A nanobody against a Sphingopyxis RelE/ParE family toxin

The target was a RelE/ParE family toxin from a type II toxin-antitoxin system of an unclassified Sphingopyxis, possibly a single domain of it. The site spanned strands, neighbouring loops and short helical stretches, mixing nonpolar and charged side chains.

Target sequence: MTTASRPCGAKSRRASTVARPARSTGTASWNESSAPKAMRNITVRPAAEADIDNAADYTIEQWGIEQARHYIGDIRRAIERLAMDGLRHPKEADVLPGLRRARSGHHFIFYLIDDEQVDVIRVLHERRDATRQLKG

Starting nanobody (VHH), 120 residues: QVQLQESGGGSVQAGGSLRLSCVASGSFFRIVSSDWYRQAPGKQRELVAGIIPGLPPDYGDFVKGRFTISRDNAKNTVYLQMDSLKPEDTAVYYCAAFAYRGGGRYRRYWGHGTQVTVSS

Predicted structure:
């Protein structure tokens, strides 16, 4: 959703809001009401794009192009939703610190997330061992 | 706070080489990923290369074997060796790191960027 095409130099956003610990002082209601509505930028790493292509090829072969369009579309929509709901999904700290996963169909979307960006690392079938795949 | 400082940018003729470096310093428990991005005027920022320990490096499709990312964990330094440079590689190159800060907190940090200019 965000079209942050402007080169910002990451430093400028750091100086503004993040350095203010007073926001953590228990005025919880205003934190909720002042939370930014802006969605995070999404980067899908080349390895994750290849994973999605492989899933598409498999689904086409087994179920045809219309089912593949639907299935891959669901994966893409789940990735896009991470810009807003990415902190709601389970952590996978034992695999990689900071890693989370979100399910779409029979695949897990593995990603890193902070306030500004979602970084999709891999998209792996539920039967693949994420530890071995993410360990290389 | 984590600070990232890039170096090694500059001007070079097409076909030439540059080696970018990025040193991470500051207060953190662990760097989870180390990445290089670039942004040319009028274009969106794009991933050039990235390293997550234990995984093979990722490279953007445009790299086509010309660049190599590497990391020296002892020095908290990530490198980008750029060979066979083309004018379309002209951009500001940014170092980025996703870091664990303790207490379940993670954050991506960015360097200031270093200009790479490749002339024909």
């Amino acid at each position: 959703m965000t079209t942050a095409s402007r080169p910002c130099g990451a430093k400028s956003r750091r100086a503004s809001t993040v350095a203010r610990p007073a926001r953590s002082t228990g005025t919880a209601s205003w934190n909720e009401s002042s939370a930014p509505k802006a969605m995070r930028n999404i980067t899908v790493r080349p390895a994750a794009e290849a994973d999605i292509d492989n899933a598409a090829d498999y689904t086409i072969e087994q179920w045809g192009i219309e089912q593949a369009r639907h299935y891959i579309g669901d994966i893409r929509r789940a990735i896009e939703r991470l810009a807003m709901d990415g902190l709601r999904h389970p952590k996978e700290a034992d695999v990689l610190p900071g890693l989370r996963r979100a399910r779409s169909g029979h695949h897990f979307i593995f990603y890193l997330i902070d306030d500004e960006q979602v970084d999709v690392i891999r998209v792996l079938h539920e039967r693949r061992d994420a530890t071995r795949q993410l360990k290389g | 706070q984590v600070q990232l400082q890039e170096s090694g940018g500059g001007s070079v003729q097409a076909g030439g080489s540059l080696r970018l470096s990025c040193v991470a310093s500051g207060s953190f428990f662990r760097i989870v990923s180390s990445d290089w991005y670039r942004q040319a005027p009028g274009k969106q920022r794009e991933l050039v290369a990235g390293i997550i320990p234990g995984l093979p490096p990722d490279y953007g499709d445009f790299v086509k074997g010309r660049f190599t990312i590497s990391r020296d964990n002892a020095k908290n330094t990530v490198y980008l060796q750029m060979d066979s440079l083309k004018p379309e590689d002209t951009a500001v190159y940014y170092c980025a790191a996703f870091a664990y800060r303790g207490g379940g907190r993670y954050r991506r940090y960015w360097g200031h960027g270093t200009q790479v200019t490749v002339s024909s």

Residues are numbered sequentially along each chain, not by an antibody scheme. All structures and binding outcomes here were computed, and none was measured. Each variant was built on and compared with the incumbent, the best design up to that point.

With Phe98→Ala in CDR3, predicted binding suffered. The phenylalanine had packed against target Leu112 and Ile113, whereas alanine held no steady contact. The nanobody shifted, and its Tyr106 lost a hydrogen bond to the backbone of target Gly98. A methyl group was probably too small to cover this strand surface.

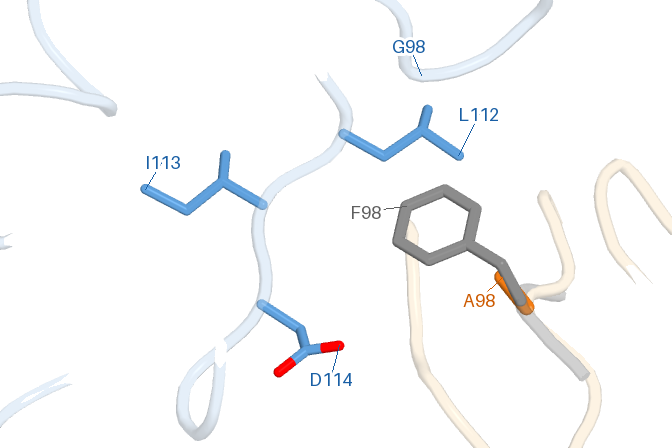
Phe98→Ala beside target Leu112 and Ile113, with the old side chain gray, the new one orange and target residues blue. In every panel, a dashed line is a polar contact in that particular model; the text counts only contacts that most of the models share.

When Leu55→Val was applied in CDR2, modelled binding weakened sharply. Valine still touched target Leu134, but the pose moved and binder Asp58 left target Arg45. Shorter reach may have forced the shift, though the contacts did not explain so large a loss.

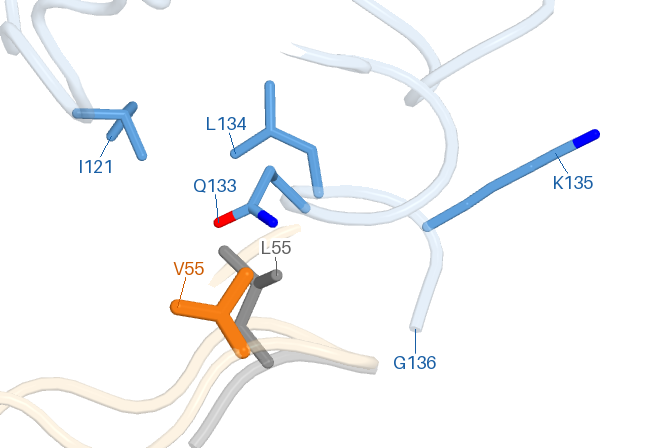
Leu55→Val with target Ile121, Leu134 and Lys135.

The combined effect of Arg30→Ser, Leu55→Glu and Arg108→Lys on predicted binding was negative. In CDR1, serine gave up arginine's contact with target Pro97. Glutamate placed a charge against nonpolar target Leu134, while in CDR3 lysine preserved the salt bridge to target Asp119. The pose shifted, and no single mutation could be blamed.

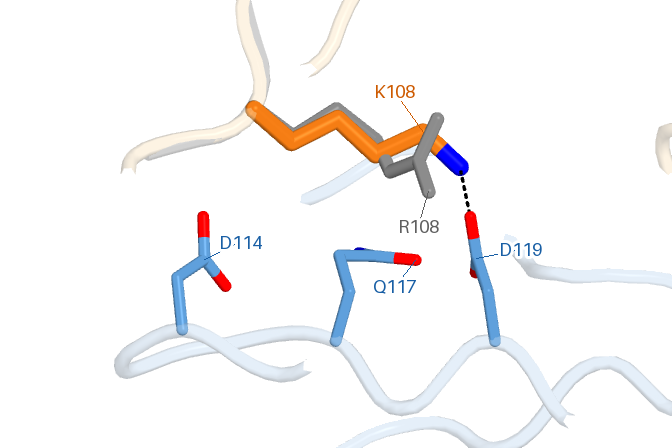
Arg108→Lys with target Asp114, Gln117 and Asp119, the old binder laid onto the new pose.

For Asp35→Gly, Pro56→Val and Arg108→Tyr together, predicted affinity was lower than the incumbent's. Glycine removed CDR1's salt bridge to target Arg45, and valine in CDR2 only grazed target Gly136. Tyrosine replaced the salt bridge to target Asp119 with a hydrogen bond. Losing both charge pairs was a plausible cause, but their shares could not be separated.

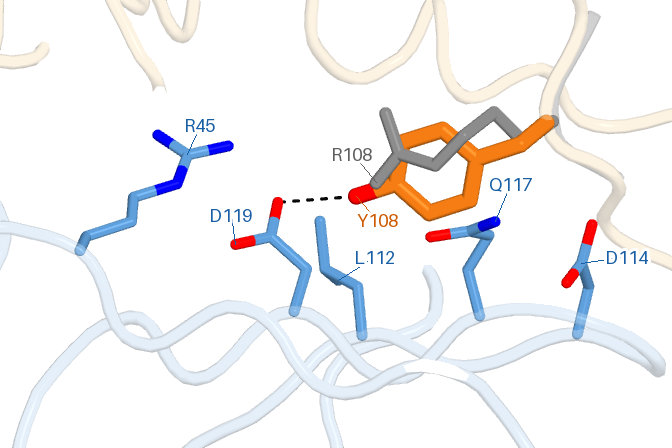
Arg108→Tyr with target Arg45, Asp114, Gln117 and Asp119.

The Arg108→His variant was dropped, being expected to bind worse. Histidine lost the salt bridge to target Asp119, instead packing against target Ile113, Asp114 and Gln117 and adding a hydrogen bond to Asp114. The pose shifted and binder Val32 came off target Leu112, so the ring may have fitted less well than a flexible chain.

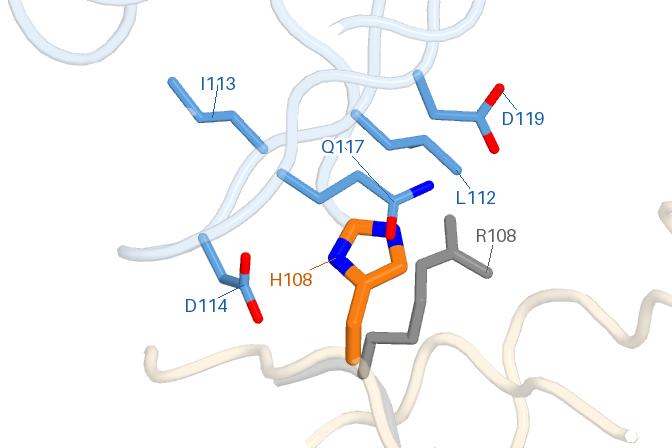
Arg108→His with target Ile113, Asp114, Gln117 and Asp119.

The Ser33→Trp mutation in CDR1 severely compromised predicted affinity. Serine had sat just within reach of target Arg45 and Leu112, and with tryptophan no reliable complex emerged. There was probably no room for an indole.

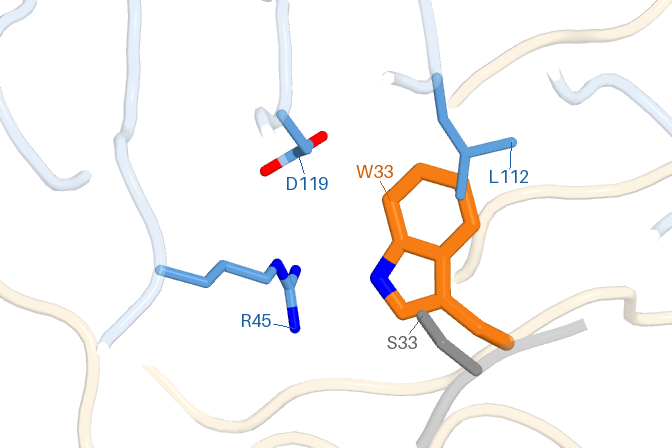
Ser33→Trp with target Arg45, Leu112 and Asp119.

With Pro53→Ser in CDR2, predicted binding improved, and this variant became the incumbent. Proline had made no steady contact, and serine only brushed target Leu96. As the pose shifted, binder Ile52 took over from Asp58 in packing against target Arg45. Removing proline's backbone constraint may have let the loop settle better.

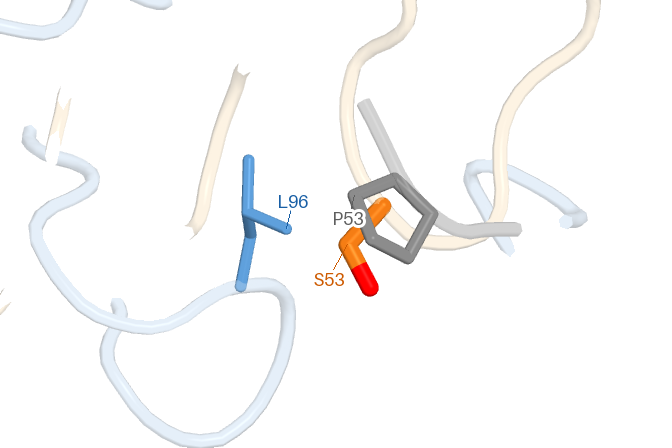
Pro53→Ser beside target Leu96.

When Asp35→Thr was applied, modelled binding weakened greatly. Neutral threonine could not replace the salt bridge to target Arg45, and no dependable pose was found. That pairing seemed valuable despite the like charge of target Asp119 nearby. The earlier glycine variant had still docked, however, so threonine's branched shape may have added to the cost.

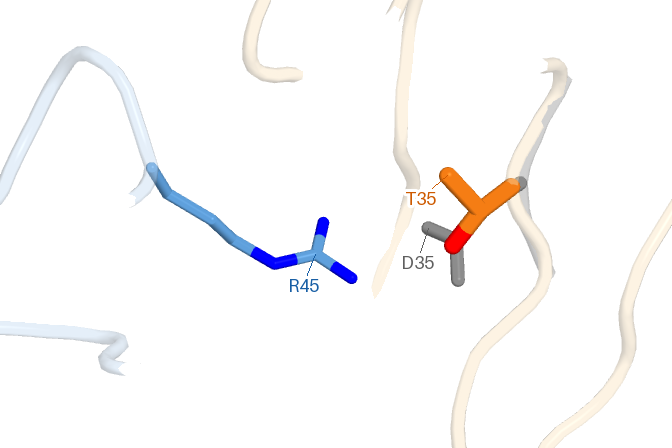
Asp35→Thr near target Arg45, the variant laid onto the earlier design's pose.

The joint effect of Ile52→Lys, Pro56→Leu and Arg107→Tyr on predicted binding was strongly negative, leaving no credible pose. Ile52 had packed against target Arg45, Leu96 and Ile121, while the other two had made little or no contact. A positive charge beside an arginine and two nonpolar side chains was the likeliest problem, though it was not tested alone.

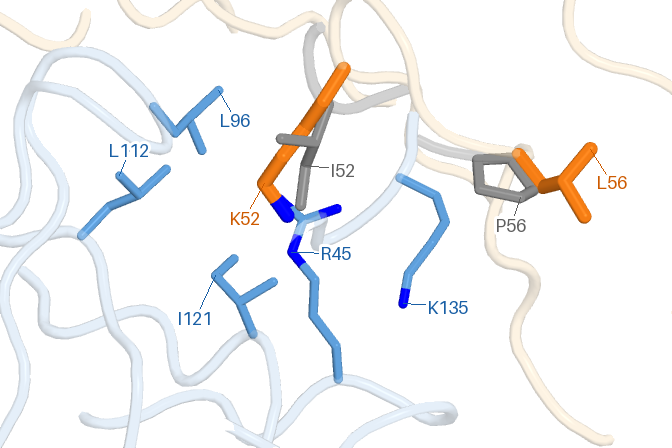
Ile52→Lys and Pro56→Leu with target Arg45, Leu96, Ile121 and Lys135, the variant laid onto the earlier design's pose.

For Ile52→Val, predicted affinity was higher than the incumbent's, and the mutation was carried forward. Valine kept target Arg45 and Ile121 but let go of Leu96, and binder Asp58 regained its packing on Arg45. Removing one carbon may have eased crowding while keeping the position nonpolar.

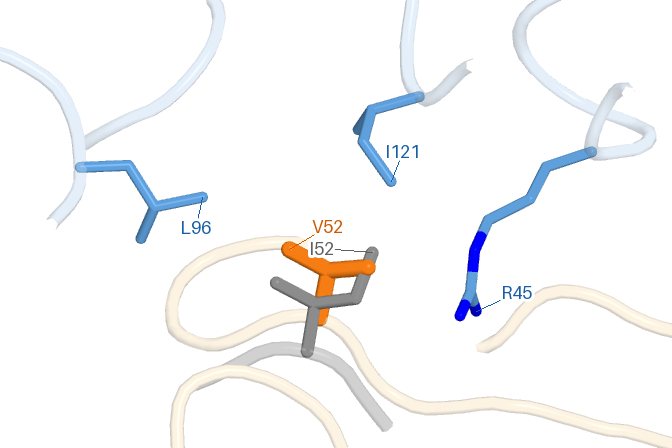
Ile52→Val with target Arg45, Leu96 and Ile121.

The variant combining Asp35→Tyr, Phe98→Met and Tyr106→Phe was dropped, as it was expected to bind far worse. It could not be placed with confidence. The mutations removed the acid paired with target Arg45, the ring against target Leu112 and Ile113, and the hydroxyl of the tyrosine beside target Gly98. The first two echoed earlier losses, but none was isolated.

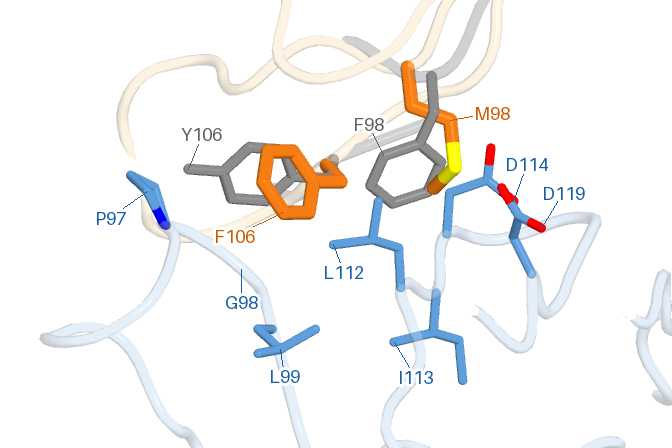
Tyr106→Phe and Phe98→Met with target Pro97, Gly98, Leu112 and Ile113.

The CDR3 mutations Ala99→Val, Tyr100→Asp and Tyr106→Phe together boosted predicted affinity, and all were kept. Position 99 still had no steady contact, and aspartate came lightly against target Pro97. Phenylalanine retained the packing on target Pro97 and Gly98 without tyrosine's hydrogen bond, which was evidently dispensable here. Binder Val52 picked up target Leu96, while Val32 and Asp58 lost target Pro97 and Arg45 respectively. These exchanges did not reveal which mutation helped.

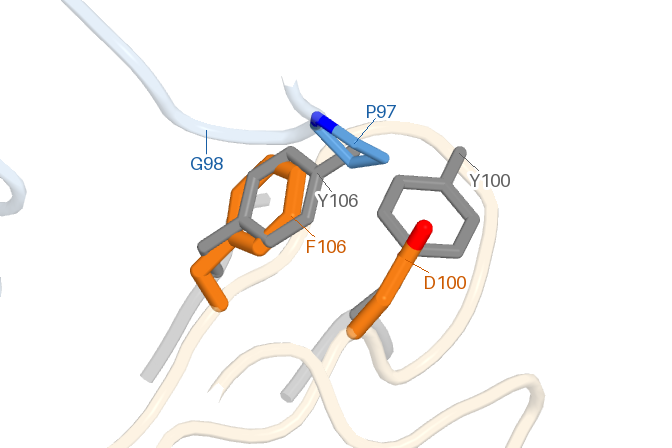
Tyr106→Phe and Tyr100→Asp with target Pro97 and Gly98.

With the reversion Ser53→Pro, predicted binding suffered. Proline packed against target Leu96 more fully than serine had, and binder Leu55 gained target Arg122, so the contacts did not explain the loss. Serine had now been preferred in two backgrounds, consistent with an effect on loop shape.

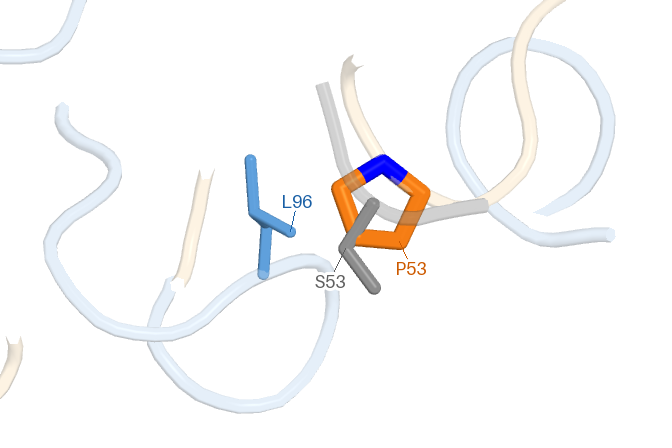
Ser53→Pro beside target Leu96.

When Phe98→Tyr was applied, modelled binding was about unchanged, and the incumbent stood. The ring stayed on target Leu112 and Ile113, trading packing on Asp114 for a hydrogen bond to the Ile113 backbone. Alongside the alanine result, this suggested that the ring's bulk mattered more than an added polar contact.

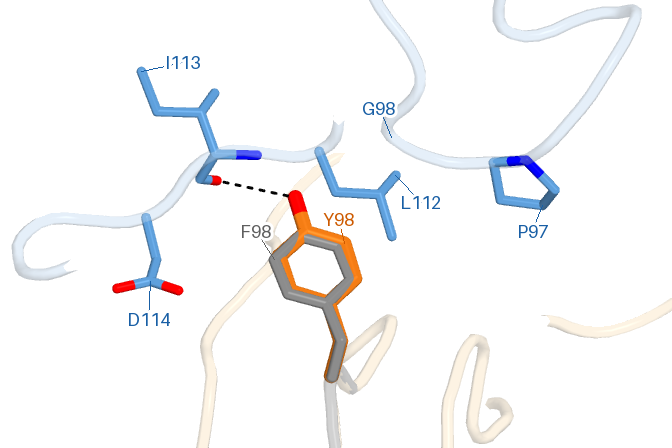
Phe98→Tyr with target Leu112, Ile113 and Asp114.

The combined effect of Ile51→Leu, Gly54→Ile and Phe106→Asn on predicted binding was negative. In CDR2, position 51 still only grazed target Arg45, and the new isoleucine packed against target Lys135. Asparagine gave up the ring's packing on target Pro97 and Gly98 for glancing contacts, and the pose shifted. Either that loss or the removal of a flexible glycine could have been responsible.

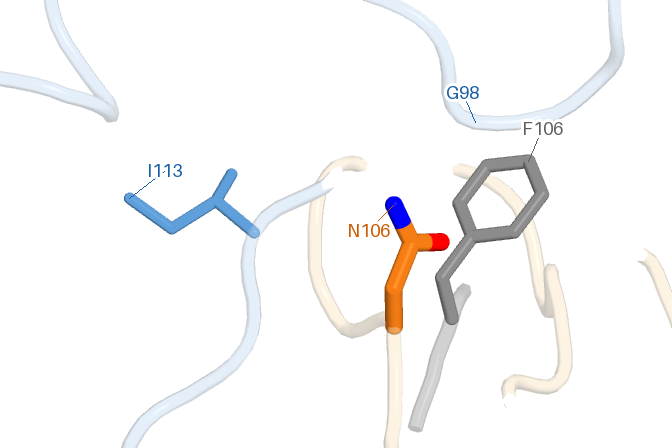
Phe106→Asn with target Gly98 and Ile113, the old binder laid onto the new pose.

For Arg108→Gln, predicted affinity was similar to the incumbent's, and it was not adopted. Glutamine kept target Gln117 and gained a backbone hydrogen bond to target Asp114, while framework Tyr37 lost its hydrogen bond to Gln117. The salt bridge to target Asp119 disappeared, but so did the like charge near target Arg45, and the two may have roughly cancelled.

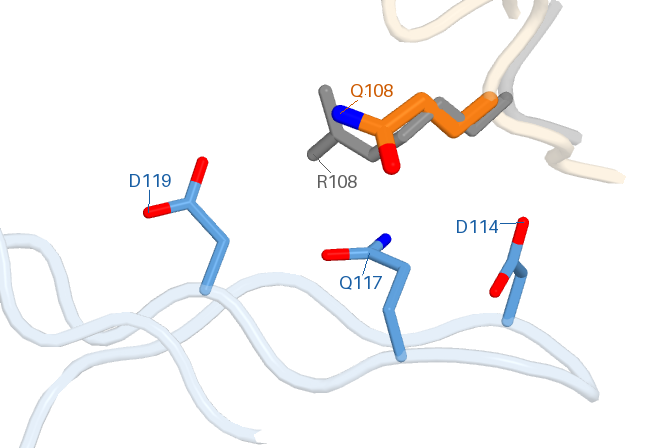
Arg108→Gln with target Asp114, Gln117 and Asp119.

The Arg108→Lys variant brought no predicted gain or loss, so arginine stayed. Lysine made the same contacts as glutamine, this time without a salt bridge to target Asp119, and binder Tyr37 again lost its hydrogen bond. The position seemed to tolerate flexible polar chains, charged or not.

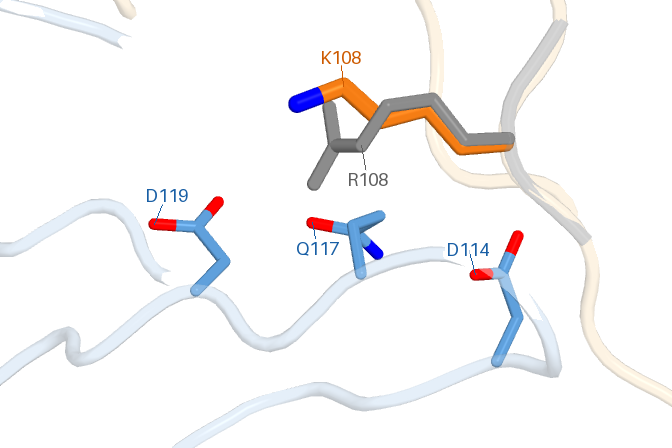
Arg108→Lys with target Asp114, Gln117 and Asp119, the old binder laid onto the new pose.

The best design overall carried Ile52→Val, Pro53→Ser, Ala99→Val, Tyr100→Asp and Tyr106→Phe. It was predicted to bind far better than the starting nanobody, with a confidently modelled interface.

Final sequence: QVQLQESGGGSVQAGGSLRLSCVASGSFFRIVSSDWYRQAPGKQRELVAGIVSGLPPDYGDFVKGRFTISRDNAKNTVYLQMDSLKPEDTAVYYCAAFVDRGGGRFRRYWGHGTQVTVSS

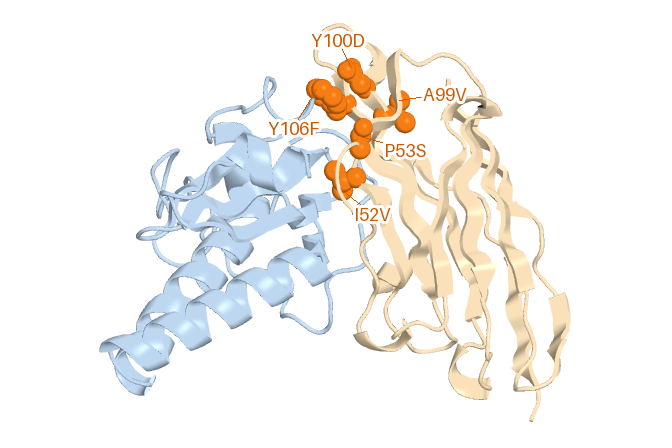
The whole final complex, with the target pale blue, the binder pale orange and side chains that differ from the start as orange spheres.

The predictions favored a binder that covered the target's nonpolar patches with well-sized side chains. That meant an aromatic ring at binder position 98 against target Leu112 and Ile113, leucine at 55 against target Leu134, and valine at 52 among target Arg45, Leu96 and Ile121. A ring at binder position 106 covered target Pro97 and Gly98, though its contribution was never isolated. Binder Arg30 and Val32 completed this surface, and Tyr37 and Asp58 supplied hydrogen bonds to target Gln117 and the Ala47 backbone.

They also favored aspartate at binder position 35, paired with target Arg45, and serine over proline at 53. Position 108 accepted arginine, lysine or glutamine, so its salt bridge to target Asp119 appeared optional. The changes to avoid were bulk at binder position 33, loss of the acid at 35, shrinking 55 or 98, histidine at 108 and, less certainly, a positive charge at 52.